The target is the bacterial TdcF protein.

Target sequence: MGEKLDITEQTKKCFAHLQNVMDETELTFDDLVKVNVYLTSMQHFKAMNAVYEQAFAAPYPARTCVAVLELPLDADVEIECIAKKS

Starting minibinder sequence: GRTVRVTVELLSSDDDPELVARMFAAAVATIRRVRERAERRGDEVVVVLRAIPYDPNDPEVRALLARVEESGPGDVAERYRALVEEFARRRRQ

A model of the two together, with the target as the first chain:
């Protein structure tokens, strides 16, 4: 069992998976209307946000970012995207 | 028409690409199936994607994914939902 991934790598993996599913289901980041980011500490915000900013261009979806006590699978970040194609 | 919501949670792994491919395929199939049905009914679809990073060598993750493989090909949406719920349940014990 290796070391736990740092927040930058965890965030990159979240976006890589999101991108892959969106590509196969004909969704683009422009279809996102809301993004919820859940962190286990706001100390993770800057590292998470640096990755986040590379994934989006204006116009940006609405975003919520909050700290929670814990996340599934000992994750330090979870990203939830809500898409509506119109 | 109604608004139908489909929610899929996405897991990522560097060390077990075959498992990631199976989970990816299930998520895509679920979204496509819901969207196709909604189109026939004149419904609107909202897709919710939840992405969680994880270590594929984590024993809890490996155990949960093995159970998905044992479930067989049934309803893709049901299998995916069950996997996600099991992950969430195990972390709350």
């Amino acid at each position: 069992m290796g070391e736990k991934l740092d927040i930058t790598e965890q965030t990159k993996k979240c976006f890589a998976h999101l991108q892959n599913v969106m590509d196969e289901t004909e969704l683009t980041f422009d279809d996102l209307v809301k993004v919820n980011v859940y962190l286990t500490s706001m100390q993770h915000f800057k590292a998470m946000n640096a990755v986040y900013e590379q994934a989006f261009a204006a116009p940006y979806p609405a975003r919520t970012c909050v700290a929670v006590l814990e996340l599934p699978l000992d994750a330090d970040v979870e990203i939830e995207c809500i898409a509506k194609k119109s | 028409g109604r608004t139908v919501r489909v929610t899929v949670e996405l897991l990522s792994s560097d060390d077990d690409p075959e498992l990631v491919a199976r989970m990816f395929a299930a998520a895509v199939a679920t979204i496509r199936r819901v969207r196709e049905r909604a189109e026939r009914r004149g419904d609107e679809v909202v897709v919710v994607l939840r992405a969680i990073p994880y270590d594929p060598n984590d024993p809890e993750v490996r155990a949960l994914l093995a159970r998905v493989e044992e479930s067989g090909p049934g309803d893709v949406a049901e299998r995916y939902r069950a996997l996600v719920e099991e992950f969430a349940r195990r972390r709350r014990q």

All structures and binding outcomes here are computed predictions, with no laboratory measurements behind them.

## Candidate 1

Q: Does Leu10Arg + Arg91Met in the binder weaken or strengthen predicted binding?

A: It weakens it. Leu10, on the binder's first strand, rests against target His17, Leu18 and Val21, while Arg91 in its third helix only grazes target Leu73. The variant cannot be placed reliably, so its contacts are unknown. A charge on that largely nonpolar patch is the likelier problem, though the mutations are not separated. The starting sequence remains the working design.

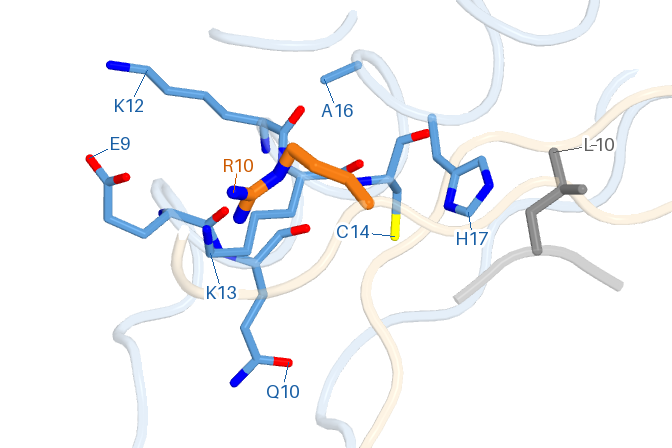
Leu10Arg near target Lys13, Cys14 and His17, with the variant overlaid on the earlier pose, the old side chain gray, the new one orange and target residues blue. Throughout, dashed lines are the polar contacts of just the one model drawn; the discussion ignores those that don't recur across predictions.

## Candidate 2

Q: The Val45Met + Leu49Tyr variant and the working design are predicted to bind about equally. True or false?

A: False; the variant is predicted to bind worse and is dropped. On the binder's second strand, Val45 skims target Ala83 and Lys84, while Leu49 nestles against target Leu18 and Met22 and pairs its backbone with target Cys81. No dependable complex emerges for the variant. Tyrosine may be too bulky or polar for the leucine's place, but Val45Met could contribute.

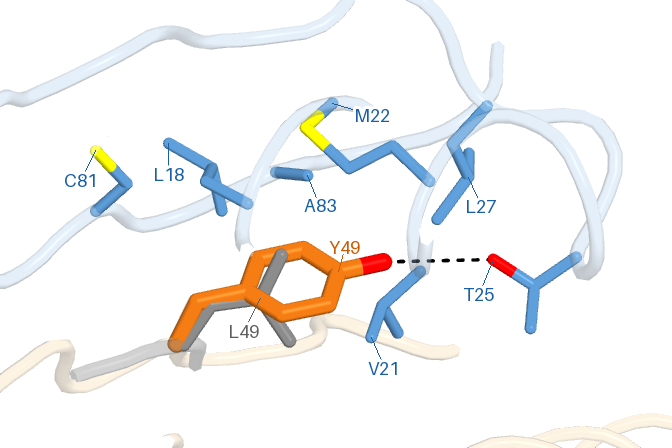
Leu49Tyr among target Leu18, Val21, Met22 and Cys81.

## Candidate 3

Q: Where does Ala51Ile + Ala77Gln land relative to the working design?

A: Far above it in predicted binding, and both mutations are carried forward. Like the alanine before it, Ile51 on the binder's second strand touches target Cys14 and Leu18 and pairs its backbone with target Ile79. Binder position 77, in the third helix, has no lasting target contact before or after.

Elsewhere, binder Ser12 gains contact with target His17 and binder Asp55 with target Lys4, while binder Leu10 loses target His17 and Leu18. Isoleucine may fill the nonpolar space more fully, but neither mutation can be credited alone.

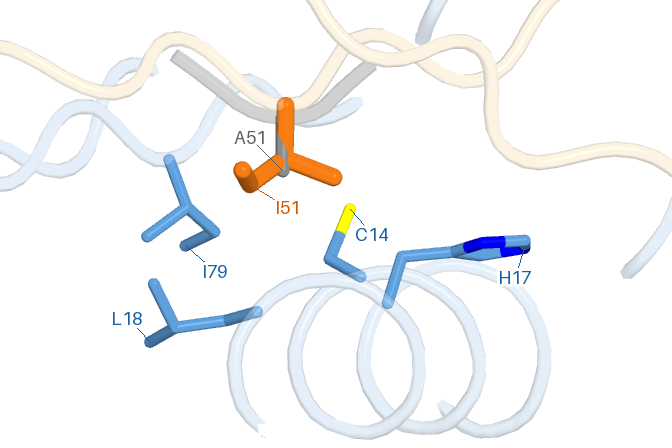
Ala51Ile beside target Cys14, His17, Leu18 and Ile79.

## Candidate 4

Q: Will the target be bound less tightly after Asp14Gln?

A: Yes, less tightly by prediction, so Asp14 stays. This binder loop residue forms a salt bridge with target Lys13, whereas neutral glutamine merely brushes target Leu5 and Lys13. Losing the charge pair probably explains the decline.

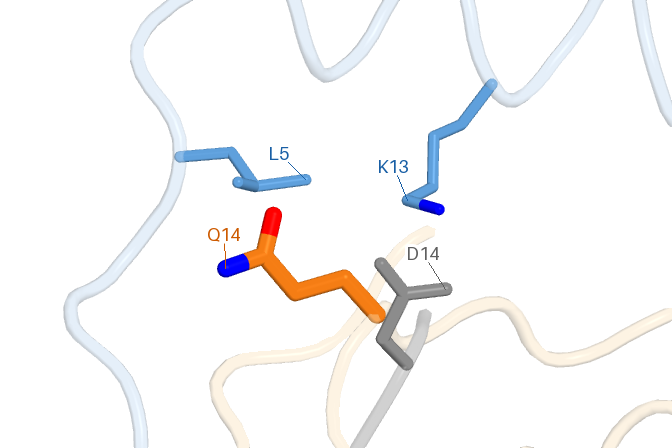
Asp14Gln with target Leu5 and Lys13.

## Candidate 5

Q: In which direction does Phe24Tyr + Ile31Tyr shift predicted affinity?

A: Sharply downward, and the working design stands. From the binder's first helix, Phe24 lies against target Asn20, Val21 and Glu24, and Ile31 meets target Thr25. The variant has no trustworthy placement. An added hydroxyl at one position and a large ring at the other may spoil the fit between the helices, though either could be responsible.

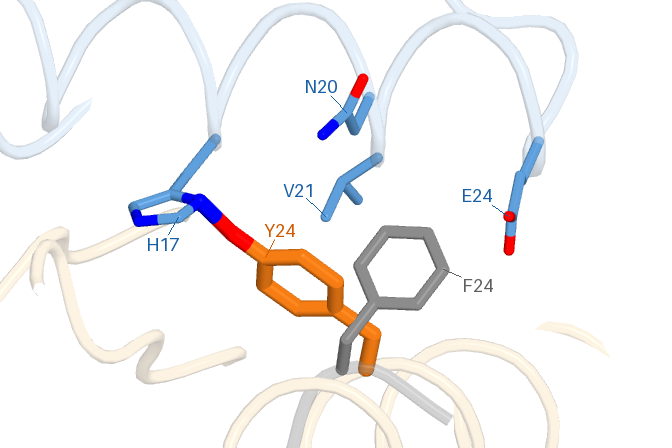
Phe24Tyr near target His17, Asn20, Val21 and Glu24.

## Candidate 6

Q: Does Leu49Gln weaken or strengthen modelled binding?

A: It weakens it greatly, so leucine is retained. In the working design, binder Leu49 sits against target Leu18 and Val21 and shares backbone hydrogen bonding with target Cys81. With glutamine, the binding arrangement becomes uncertain. Glutamine is similar in size but polar, which suggests that this site needs a hydrophobic side chain, in keeping with the earlier tyrosine variant.

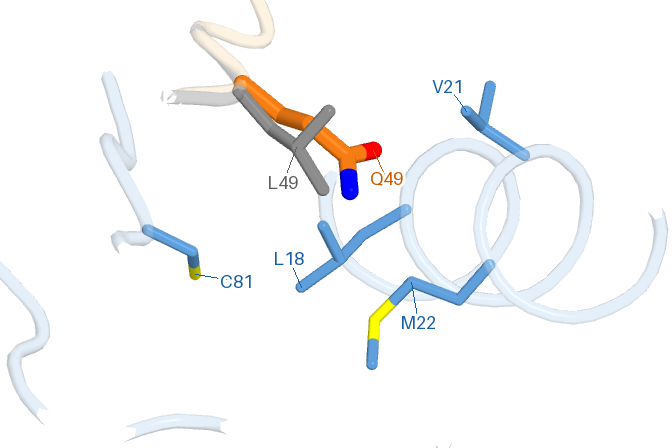
Leu49Gln among target Leu18, Val21, Met22 and Cys81.

## Candidate 7

Q: The Glu44Asp + Glu86Ala variant is expected to bind about as well as the working design. True or false?

A: False; it is expected to bind worse and is set aside. Glu44, on the binder's second strand, forms a salt bridge with target Lys84. The shorter aspartate still touches that lysine but loses the bridge. Binder position 86, in the third helix, makes no consistent target contact in either form. The lost bridge may matter, but so may an indirect effect of Glu86Ala.

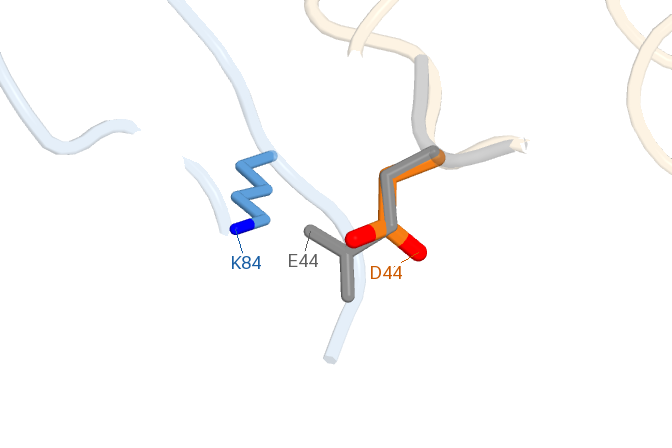
Glu44Asp beside target Lys84.

## Candidate 8

Q: Where does Tyr80Met land relative to the working design?

A: On par in predicted binding, and it is not adopted. Tyr80, in the binder's third helix, leans on target Leu73, while methionine keeps no regular contact with the target. This particular contact therefore appears dispensable.

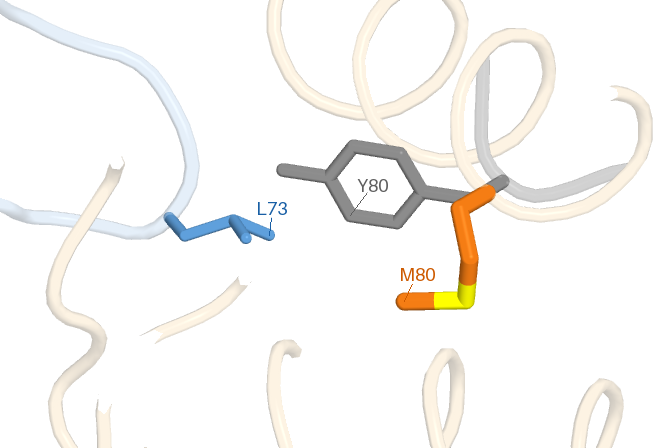
Tyr80Met near target Leu73.

## Candidate 9

Q: Will the target be held less tightly after Ser12Asn + Val28Phe?

A: Yes, predicted binding is much weaker, and neither mutation is kept. Binder loop residue Ser12 hydrogen-bonds to the backbone of target Lys13 and Cys14 and touches target Lys13 and His17. Val28, in the binder's first helix, meets target Glu24 and Thr25. The variant yields no reliable pose. Both replacements are larger, so crowding at either site is plausible.

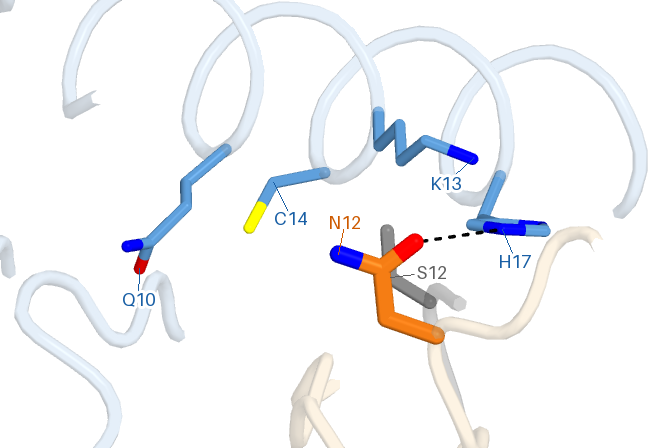
Ser12Asn near target Gln10, Lys13, Cys14 and His17.

## Candidate 10

Q: Which way does Arg35Tyr move computed affinity?

A: Neither way; it is likely unchanged, and Arg35 stays. At this position in the binder's first helix, both residues hydrogen-bond to the backbone of target Thr25. Tyrosine adds packing against target Thr25 and Lys85. Binder Val45 also gains backbone pairing with target Lys85, and binder Arg91 a salt bridge with target Asp74, but binder Arg32 loses its bridge to target Glu24. These changes may roughly cancel.

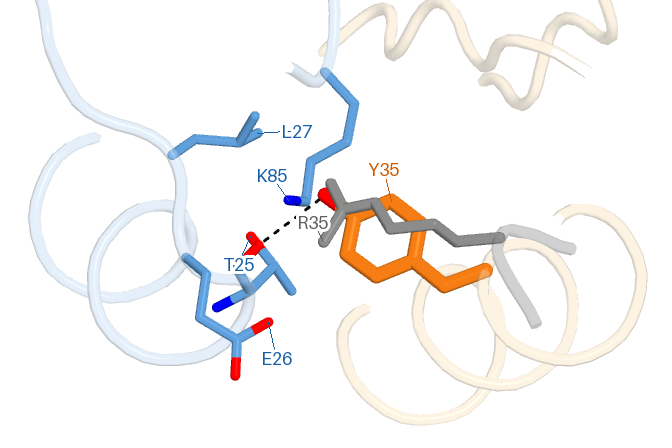
Arg35Tyr with target Thr25, Glu26, Leu27 and Lys85.

## Candidate 11

Q: Does Tyr54His + Arg91Met weaken or strengthen predicted binding?

A: It weakens it severely, so the working design is unchanged. Binder loop residue Tyr54 rests on target Leu73, a contact that the smaller, more polar histidine does not maintain. Binder Arg91 forms a salt bridge with target Glu70, which uncharged methionine scarcely reaches. Binder Asn57 also loses its hydrogen bond to the backbone of target Gly2. Both mutations plausibly loosen the hold on the target's Glu70–Leu73 loop, but their shares are unknown.

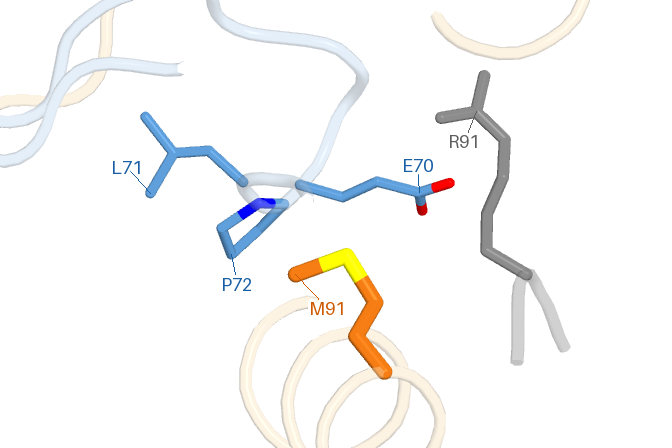
Arg91Met near target Glu70, Leu71 and Pro72, with the old binder overlaid on the new pose.

## Candidate 12

Q: The Ile51Ala + Pro53Thr variant and the working design have about equal modelled affinity. True or false?

A: False; the variant is modelled to bind far better and becomes the working design. Back at alanine, binder position 51 keeps its contacts with target Cys14, Leu18 and Ile79. In the following binder loop, Pro53 touches target Gln10, Cys14, Ala75 and Val77; threonine instead lies against target Gln10 and Lys13 and hydrogen-bonds to that glutamine's backbone. Binder Leu10 regains target His17 and Leu18.

Threonine can donate a hydrogen bond where proline cannot, and alanine may leave room for binder Leu10. Either or both could explain the gain.

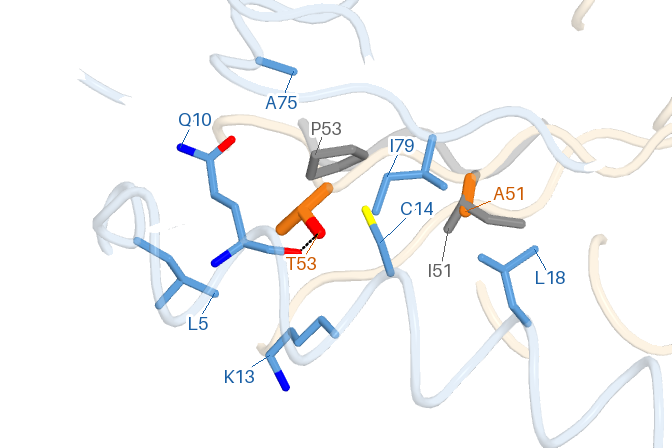
Ile51Ala + Pro53Thr with target Gln10, Lys13, Cys14, Leu18, Ala75 and Ile79.

## Candidate 13

Q: Where does Asp14Leu land relative to the working design?

A: Far below it in predicted binding, so it is discarded. Leucine settles against target Leu5 and Lys13 but gives up the aspartate's salt bridge to that lysine. Binder Pro56 also loses touch with target Gly2 and Glu3. Since both polar glutamine and nonpolar leucine fare worse, the negative charge seems to be what counts.

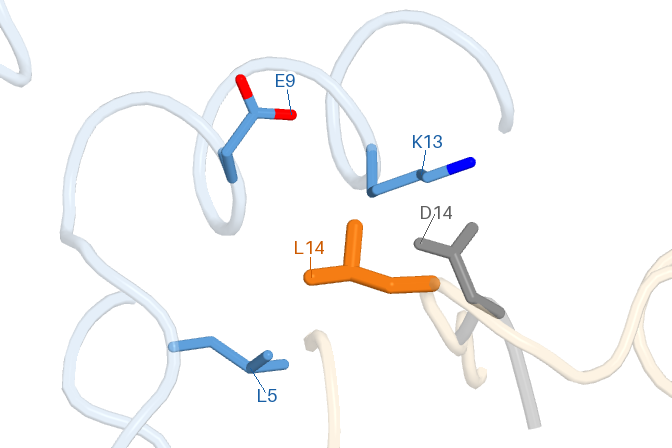
Asp14Leu near target Leu5, Glu9 and Lys13.

## Candidate 14

Q: Will the target be bound less tightly after Ser12Ala + Ala51Ile?

A: No, about equally tightly by prediction, and the pair is not adopted. Binder Ala12 keeps serine's contacts with target Lys13 and His17 and adds target Cys14. Binder Ile51 has the same partners as alanine: target Cys14, Leu18 and Ile79. Meanwhile, binder Leu10 again loses target His17 and Leu18, and binder Leu11 loses its backbone hydrogen bond to that histidine. The mutations could each be neutral, or could offset one another.

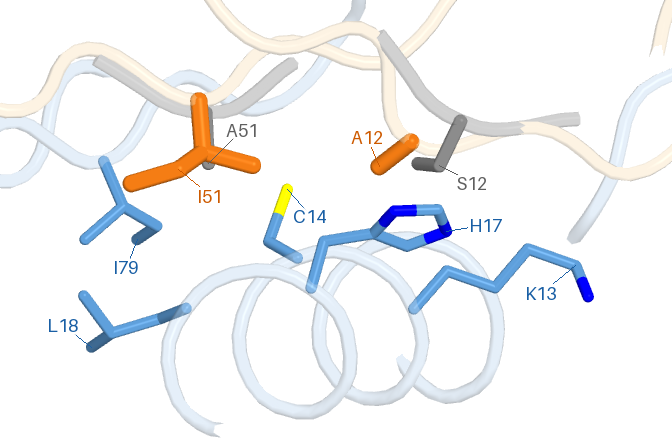
Ser12Ala + Ala51Ile with target Lys13, Cys14, His17, Leu18 and Ile79.

## Candidate 15

Q: In which direction does Ser12Ala alone shift predicted affinity?

A: Upward; affinity likely rises, and the mutation joins the working design. Alanine again adds target Cys14 to the contacts with target Lys13 and His17. In this background, serine lacks its earlier hydrogen bonds to the target backbone, so a small nonpolar side chain may fit better. Binder Asp15 and Pro56 gain contact with target Met1, although binder Leu10 and Leu11 lose their contacts with target His17.

Comparison with the previous candidate suggests that binder Ile51 cancels this benefit, even though it was part of a large predicted gain when Pro53 was present.

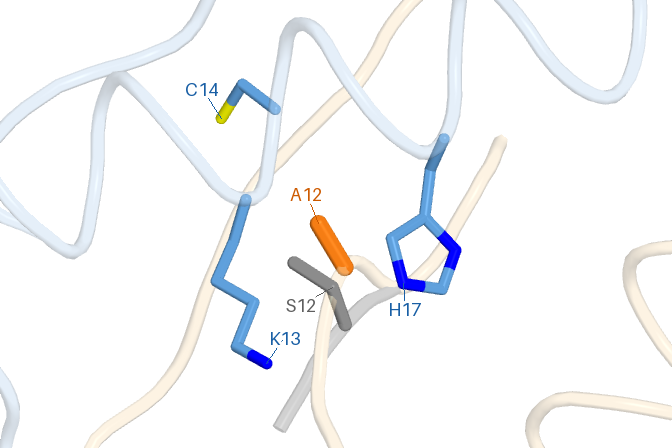
Ser12Ala beside target Lys13, Cys14 and His17.

## Candidate 16

Q: Does Glu44Gly weaken or strengthen computed binding?

A: Neither; it holds about steady, and Glu44 stays. Glycine gives up the salt bridge to target Lys84 and has no lasting target contact, while binder Leu10 regains target His17. The bridge thus seems optional, and its loss alone is a poor explanation for the decline with Glu44Asp + Glu86Ala. The contacts leave that result unexplained.

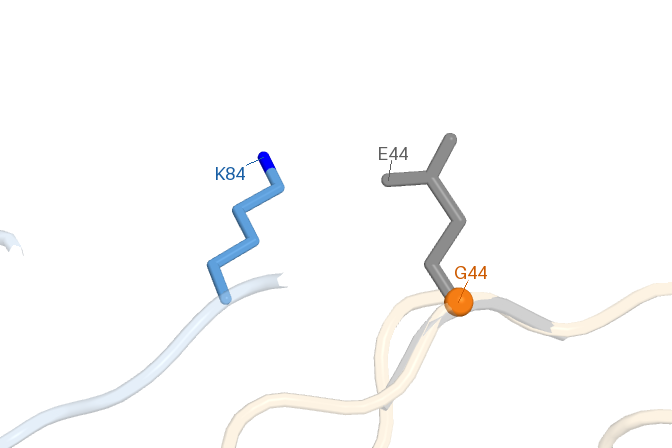
Glu44Gly near target Lys84.

## The resulting design

Candidate 15 is the best overall. It carries Ser12Ala + Pro53Thr + Ala77Gln, has a confidently modelled interface, and is predicted to bind far better than the starting design.

Final sequence: GRTVRVTVELLASDDDPELVARMFAAAVATIRRVRERAERRGDEVVVVLRAITYDPNDPEVRALLARVEESGPGDVQERYRALVEEFARRRRQ

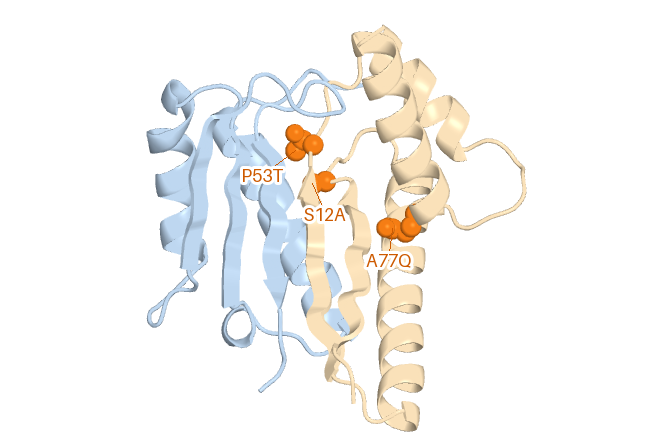
The whole final complex, with the target pale blue, the binder pale orange and the side chains that differ from the start as orange spheres.

## What this target wants from a binder

The predictions favor a binder strand whose Val47, Leu49 and Ala51 pair through their backbones with target Ala83, Cys81 and Ile79. Alongside it, binder Leu10, Phe24, Val28, Ile31 and Leu49 cover the target helix from Leu18 to Thr25 with nonpolar side chains. The evidence is clearest for leucine at 49; the others were changed only in pairs.

In the binder's loops, the predictions favor a small alanine at 12 and a negative charge at 14, facing target Lys13. Binder Thr53, which hydrogen-bonds to target Gln10, does well together with Ala51. Binder Tyr54 and Arg91 are worth keeping against target Leu73 and Glu70. Binder positions 35, 44 and 80 each tolerate a replacement, and Gln77 has no demonstrated role of its own.

The predictions disfavor polar or charged groups on the hydrophobic patch and removal of the charge at binder position 14. Added bulk at binder positions 12, 24, 28 and 31 also looks risky, though that warning rests on paired mutations.